Side-chain replacements in a nanobody directed at a bacterial DUF2442 protein

The target is a bacterial DUF2442 domain-containing protein, possibly a single domain of it. The site is formed mainly by strands, with adjoining loops, and mixes hydrophobic and polar side chains.

Target sequence: MNISDVRPGESAINVFFSEDTLSVDLNDGRTITVPLAWFPRLLHATPGQRENWKICGGGFGIHWPDIDEDLSTAGLLRGAPAPKALSNVA

Starting nanobody, 118 residues: EVQLVESGGGLVQAGGSLRLSCAASGFTVGSYHMGWYRQAPGKQRVVVASIYKNGQIIYPDSVKGRFTISRDNAKNTVYLQMNSLKPEDTAVYYCAKLRSSPLSKRHWGQGTQVTVSS

Backbone model:
């Protein structure tokens, strides 16, 4: 992971869910909300698995150990859903 | 009824230390993600420490190694130990209760001023 490719204000500070969305608060005050359907491992996870996230990559990544899912703030800002290769591993 | 009251700010020389306290009421600090933010004049409010429900602690590089966040669930209080203070650390420091859902809001205290003189 190359942390130097991200802006300091684009680090994640919080993660929360609705029944069909994932939301991430960034250090610069923005909130990004994306469909859970973009991330099948998160979509099919239990509420407890979804809530067991960890900030990684100096704030620029989010890891869910229970489902081995990783998201990046850069990917969320681009609106990039999970790659096909990751969904094949699921 | 959620209240957060920051204290412990003041004037300190560069290289000095301060310990900030955030007394919480209306909720249990250990049940939520909590953070310390700061806002310098003319700047946006930015996070300087986070402590999550699962115990993870995160600092931005600008304060890593100098600042330590902790919580005392028995006193329902969150702390920020600030060491090796620099003039650029001068700001109003805010304690925050982070959101748990899209429909909730972040709660802030009134802030405590920290001024670091050269």
């Amino acid at each position: 992971m190359n942390i130097s490719d991200v802006r300091p204000g684009e680090s994640a500070i919080n993660v929360f869910f609705s029944e069909d969305t994932l939301s991430v608060d960034l250090n610069d005050g923005r909130t990004i909300t994306v469909p859970l359907a973009w991330f099948p491992r998160l979509l099919h996870a239990t509420p407890g698995q979804r809530e067991n996230w960890k900030i990684c990559g100096g704030g620029f990544g989010i890891h869910w150990p229970d489902i081995d899912e990783d998201l990046s703030t850069a990917g969320l800002l681009r609106g990039a859903p999970a790659p096909k290769a990751l969904s094949n591993v699921a | 009824e959620v209240q957060l009251v920051e204290s412990g700010g003041g004037l300190v020389q560069a290289g000095g230390s301060l310990r900030l306290s955030c007394a919480a009421s209306g909720f249990t600090v250990g049940s939520y993600h909590m953070g310390w933010y700061r806002q310098a004049p003319g700047k946006q409010r930015v996070v300087v420490a986070s402590i999550y429900k699962n115990g993870q602690i995160i600092y931005p590089d600008s304060v890593k190694g100098r600042f330590t966040i902790s919580r005392d669930n028995a006193k329902n209080t969150v702390y920020l130990q600030m060491n090796s203070l620099k003039p650029e650390d001068t700001a109003v420091y805010y304690c925050a209760k982070l959101r748990s859902s899209p429909l909730s809001k972040r709660h802030w205290g009134q802030g405590t001023q920290v001024t670091v003189s050269s």

Numbering is sequential along each chain and follows no antibody scheme. All structures and binding changes described here are computational predictions, not observations.

In the starting complex, the binder's CDR1 and CDR2 loops meet target Ile13, Trp53, Lys54 and Ile55, and its framework rests against target Ile13 and Asn27. CDR3 covers target Asn14, Phe16, Phe17, Ser18, Asp25 and Thr31. This design serves as the initial running best.

Owing to the replacements leucine 98 to tyrosine and leucine 103 to aspartate, both in CDR3, the complex is predicted to strengthen. Leu98 lies against target Asn14 alone, whereas the larger tyrosine also reaches target Ile13, which binder Tyr37 ceases to touch. Position 103 has no stable contact either way, so the ring is the likelier, though unproven, cause. This mutant becomes the running best.

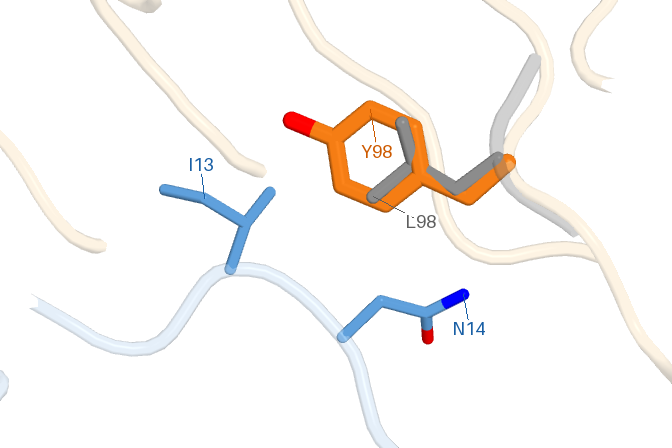
Leucine 98 to tyrosine beside target Ile13 and Asn14, with the old side chain gray, the new one orange and target residues blue. Throughout, dashed lines are the polar contacts of just the one model drawn; the discussion ignores those that don't recur across predictions.

The mutant combining isoleucine 58 to phenylalanine, arginine 99 to glutamine and proline 102 to aspartate should bind less tightly than the running best. In CDR3, Gln99 reduces a salt bridge with target Asp25 to a hydrogen bond and loses target Thr31, while Asp102 gives up proline's packing against target Phe16, Phe17 and Ser18. In CDR2, Phe58 only grazes target Ile55. The nanobody shifts, and the replacements are discarded.

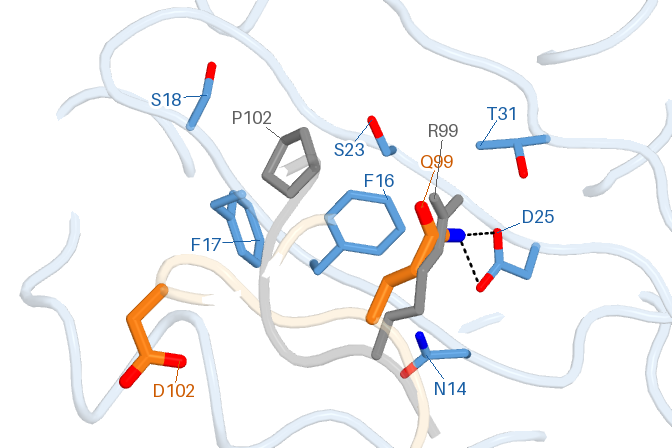
Arginine 99 to glutamine and proline 102 to aspartate, with target Phe16, Phe17, Ser18, Asp25 and Thr31.

According to the prediction, changing lysine 53 to histidine and arginine 99 to methionine makes binding far worse. No reliable placement emerges, so only the old contacts guide interpretation. Methionine cannot reproduce arginine's polar bonds to target Asp25 and Thr31, and histidine probably removes a positive charge from CDR2 near target Glu51.

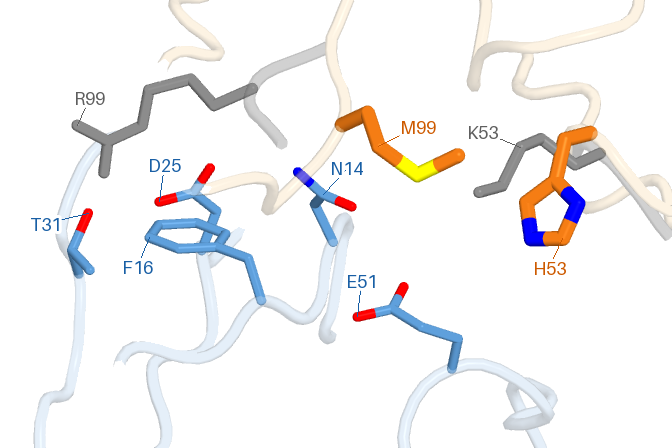
Arginine 99 to methionine and lysine 53 to histidine, laid onto the earlier pose, with target Asp25, Thr31 and Glu51.

With tyrosine 52 to tryptophan, tyrosine 98 to leucine and serine 100 to isoleucine, the modelled complex weakens greatly, and its geometry is uncertain. In CDR2, Tyr52 nestles among target Ile13, Trp53 and Ile55 and hydrogen-bonds to the Ile13 backbone. Tryptophan, bulkier and without the hydroxyl, may fit poorly there, while Leu98 presumably surrenders further contact with target Ile13.

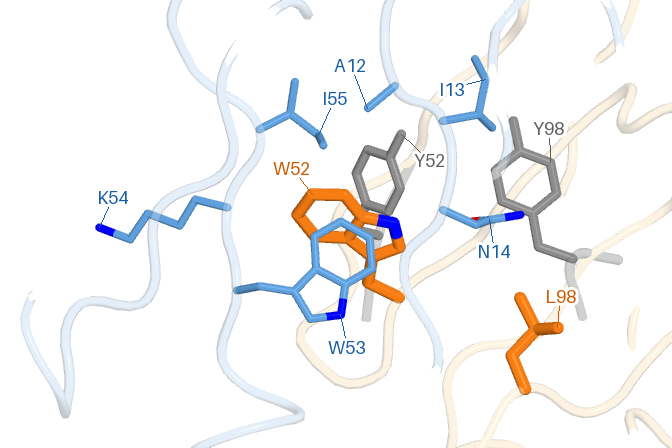
Tyrosine 52 to tryptophan and tyrosine 98 to leucine, with target Ile13, Asn14, Trp53 and Ile55.

The mutant carrying histidine 33 to asparagine, tyrosine 52 to asparagine and tyrosine 98 to leucine should bind less tightly than the running best. In CDR1, position 33 trades packing against target Trp53 for a hydrogen bond to target Asn14. Of the target residues their predecessors touch, Asn52 retains only Trp53 and Leu98 only Asn14, which suggests a cost in hydrophobic coverage.

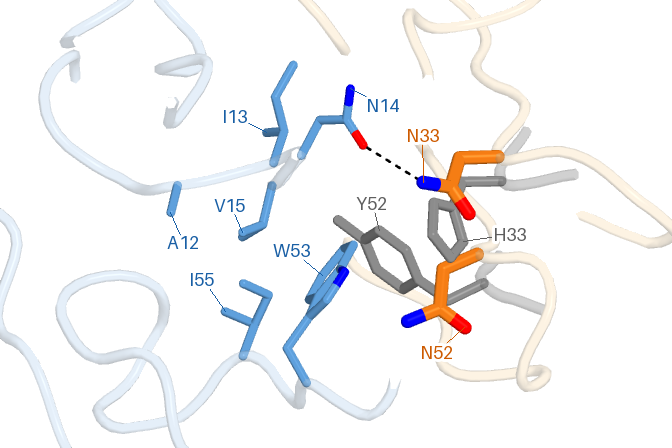
Tyrosine 52 and histidine 33, each to asparagine, with target Ile13, Asn14, Trp53 and Ile55.

The prediction has the isoleucine 58 to tyrosine, arginine 99 to aspartate mutant binding far worse than the running best. Its placement is unresolved, but aspartate would bring a like charge toward target Asp25, and a flat ring may not match isoleucine's fit against target Ile55.

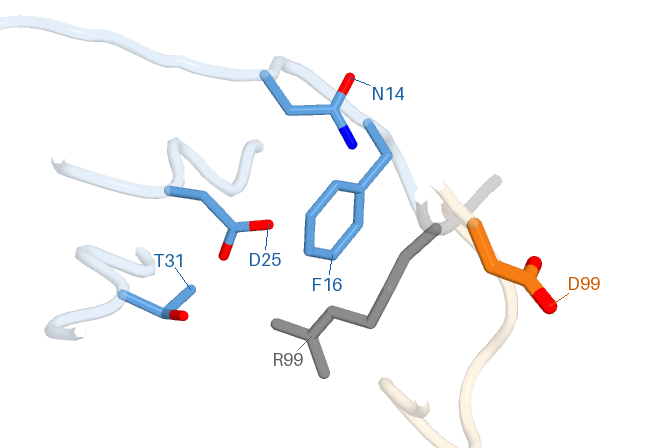
Arginine 99 to aspartate, laid onto the earlier pose, with target Asn14, Phe16, Asp25 and Thr31.

Owing to asparagine 54 to isoleucine, tyrosine 98 to arginine and proline 102 to tyrosine, the complex is expected to weaken sharply. Without a dependable structure, several causes remain plausible. Isoleucine's side chain cannot replace the hydrogen bond to the target Trp53 backbone, arginine puts a charge near hydrophobic target Ile13, and tyrosine may crowd the surface that compact Pro102 occupies.

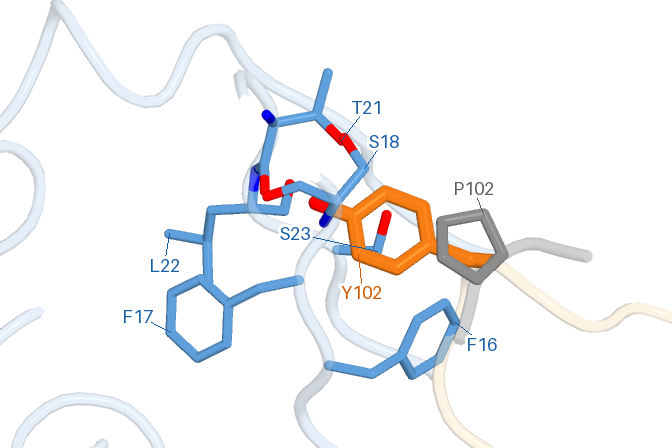
Proline 102 to tyrosine, laid onto the earlier pose, with target Phe16, Phe17 and Ser18.

The tyrosine 52 to glutamine, asparagine 54 to aspartate mutant should bind much less tightly than the running best. It finds no convincing position on the target. Both original CDR2 residues hydrogen-bond to target backbone, at Ile13 and Trp53 respectively. Glutamine lacks the ring and aspartate the donor amide, so both anchors may suffer.

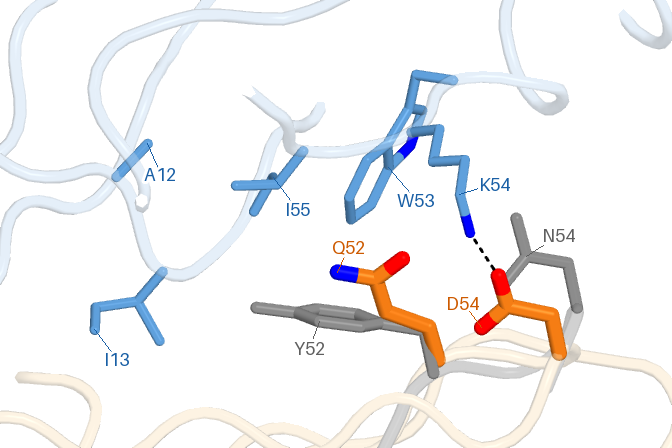
Tyrosine 52 to glutamine and asparagine 54 to aspartate, with target Ile13, Trp53 and Ile55.

According to the prediction, the histidine 33 to leucine, arginine 106 to tyrosine mutant binds about as well as the running best. Leucine takes over histidine's packing against target Trp53. In CDR3, Tyr106 loses the salt bridge to target Asp25 but lies against that residue and hydrogen-bonds to it and to target Asn14, apparently an even exchange. The running best is unchanged.

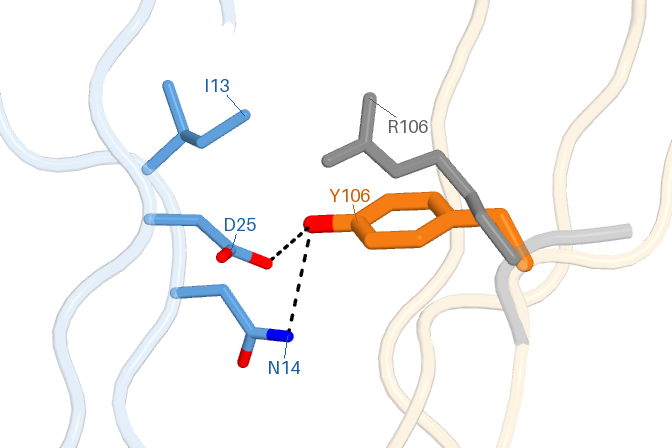
Arginine 106 to tyrosine, with target Ile13, Asn14 and Asp25.

Following glutamine 56 to asparagine and tyrosine 98 to leucine, the computed complex weakens greatly. Gln56 of CDR2 lies along target Lys54 and Ile55 and hydrogen-bonds to the latter's backbone, whereas asparagine, one methylene shorter, hardly reaches them. Binder Tyr37 regains target Ile13 as position 98 releases it, and binder Arg106 loses its salt bridge. Reach at position 56 probably matters, although it is not tested alone.

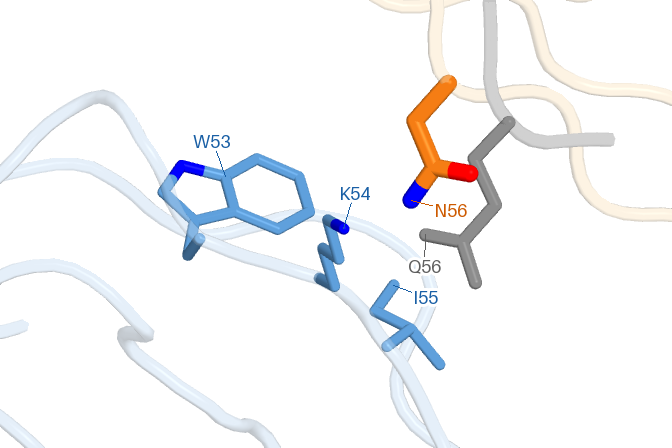
Glutamine 56 to asparagine, with target Trp53, Lys54 and Ile55.

The isoleucine 58 to phenylalanine, arginine 99 to isoleucine mutant should bind far less tightly than the running best. It cannot be placed reliably. Branched, nonpolar Ile99 offers nothing polar to target Asp25 or Thr31, and Phe58 may again meet target Ile55 poorly.

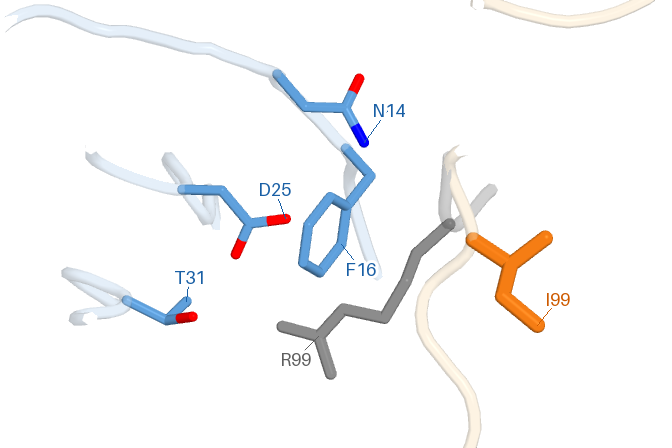
Arginine 99 to isoleucine, laid onto the earlier pose, with target Asn14, Phe16, Asp25 and Thr31.

In the prediction, histidine 33 to asparagine, tyrosine 52 to glutamine and tyrosine 98 to leucine together make binding far worse. Gln52 keeps only target Trp53, Leu98 leaves target Ile13, and binder Arg106 loses its salt bridge. New hydrogen bonds, from Asn33 to target Asn14 and from binder Gln56 to the target Trp53 backbone, seem unable to compensate.

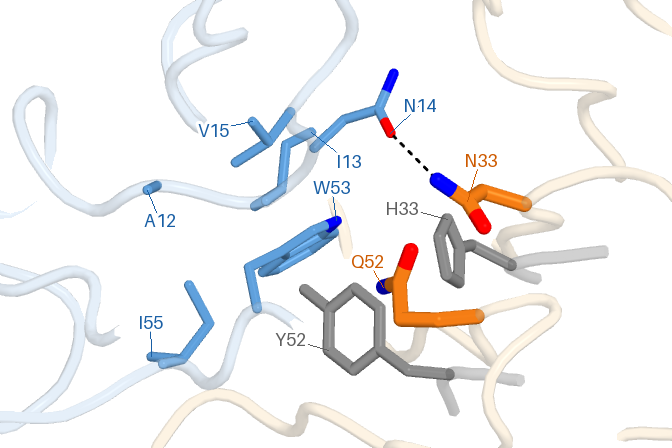
Tyrosine 52 to glutamine and histidine 33 to asparagine, with target Ile13, Asn14, Trp53 and Ile55.

Owing to histidine 33 to glutamine, serine 100 to tyrosine and serine 101 to methionine, the complex is predicted to weaken severely, leaving no trustworthy arrangement. The CDR3 serines merely brush the target around Phe16 and Phe17. Larger residues might disturb the loop, and glutamine might lose target Trp53, but the contacts do not settle the cause.

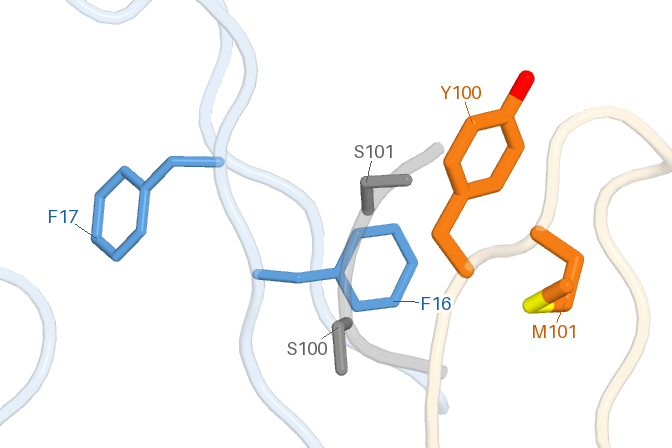
Serine 100 to tyrosine and serine 101 to methionine, laid onto the earlier pose, with target Phe16 and Phe17.

The mutant with tyrosine 98 to aspartate, serine 100 to glutamate and serine 101 to arginine should bind less tightly than the running best. Asp98 hydrogen-bonds to target Asn14 but cedes target Ile13 to binder Tyr37 and sits near target Asp25, where repulsion is likely. Positions 100 and 101 remain peripheral.

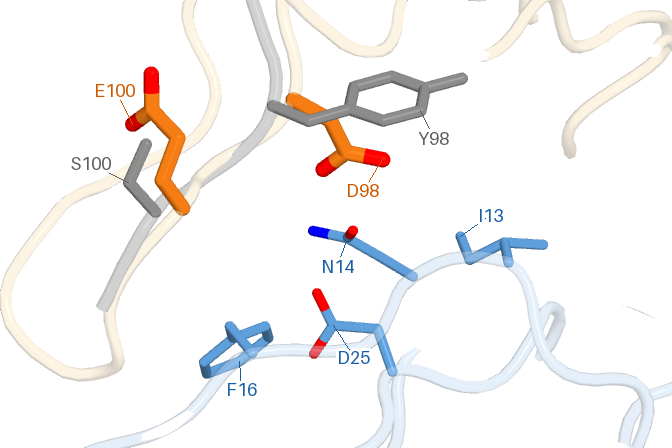
Tyrosine 98 to aspartate and serine 100 to glutamate, with target Ile13, Asn14, Phe16 and Asp25.

According to the prediction, the mutant with histidine 33 to asparagine, arginine 99 to proline and lysine 105 to arginine binds better than the running best. Pro99 loses target Asp25 and Thr31 yet keeps the backbone hydrogen bond to target Asn14 and the packing against target Phe16. This salt bridge is therefore dispensable here, perhaps because proline stiffens CDR3 in a suitable shape. Asn33 exchanges target Trp53 for a hydrogen bond to target Asn14, binder Asn54 gains one to the target Glu51 backbone, and position 105 has no lasting contact. All three replacements are carried forward.

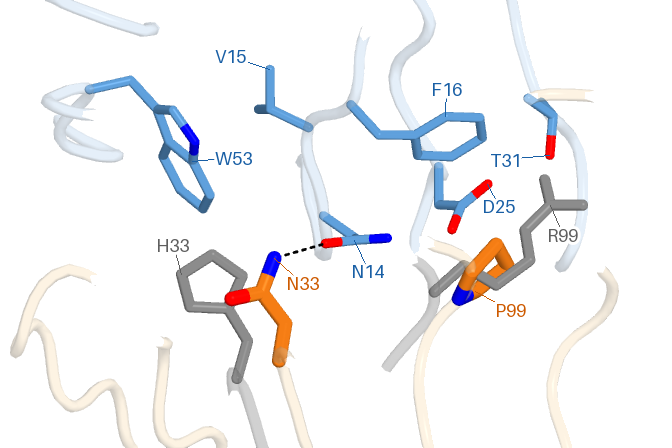
Arginine 99 to proline and histidine 33 to asparagine, with target Asn14, Phe16, Asp25, Thr31 and Trp53.

With tyrosine 98 to threonine and serine 101 to threonine, the modelled complex weakens greatly and has no well-defined geometry. Threonine is probably too short to span target Ile13 and Asn14 as the ring does, though an effect of peripheral position 101 cannot be excluded.

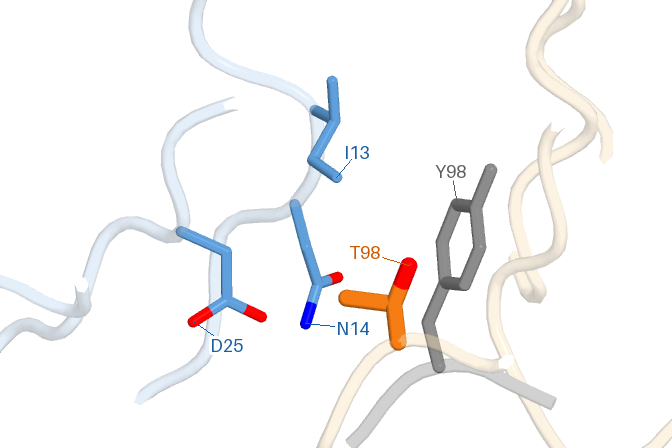
Tyrosine 98 to threonine, with target Ile13, Asn14 and Asp25.

The mutant with tyrosine 32 to asparagine, asparagine 33 to histidine and proline 99 to arginine should bind more tightly than the running best. His33 returns to target Trp53, Arg99 recovers target Asp25 and Thr31, and binder Pro102 regains target Phe17, while the hydrogen bonds recently gained at binder positions 33 and 54 lapse. Position 32 in CDR1 has no persistent contact before or after. These replacements are retained.

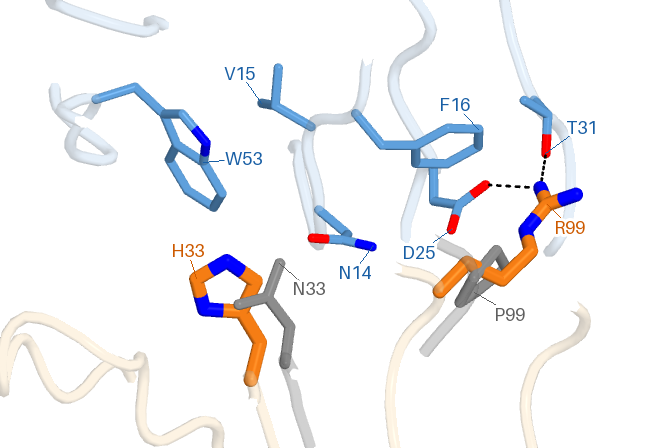
Proline 99 to arginine and asparagine 33 to histidine, with target Asn14, Phe16, Asp25, Thr31 and Trp53.

This mutant is the best design overall: EVQLVESGGGLVQAGGSLRLSCAASGFTVGSNHMGWYRQAPGKQRVVVASIYKNGQIIYPDSVKGRFTISRDNAKNTVYLQMNSLKPEDTAVYYCAKYRSSPDSRRHWGQGTQVTVSS

It is predicted to bind far better than the start, with a confidently modelled interface, and differs by Asn32, Tyr98, Asp103 and Arg105. Of these, only Tyr98 touches the target consistently, so direct contacts leave part of the gain unexplained.

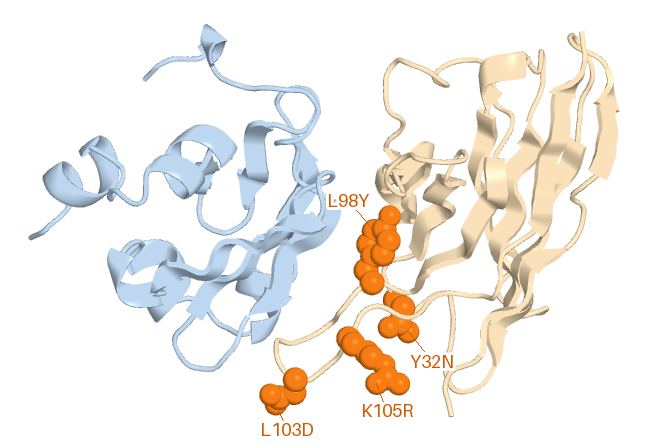
The final complex, with the target pale blue, the binder pale orange and side chains that differ from the start as orange spheres.

Although the replacements always come in groups, the predictions favor a coherent pattern. Binder tyrosines at 52 and 98 cover target Ile13, and Ile58 meets target Ile55. Binder Asn54 and Gln56 supply amides for the target backbone, and Lys53 pairs with target Glu51. Position 99 holds target Asn14 and Phe16, either as arginine, which also engages Asp25 and Thr31, or as proline. Compact Pro102 suits the target surface from Phe16 to Ser18. There is more latitude at binder position 33, where histidine, leucine and asparagine each serve in some combination, and at 106, where arginine or tyrosine engages target Asp25. The predictions disfavor mutants that replace Tyr52 or Tyr98, shorten Gln56, put a ring at 58, enlarge the serines at 100 and 101, or bring an acidic side chain near target Asp25.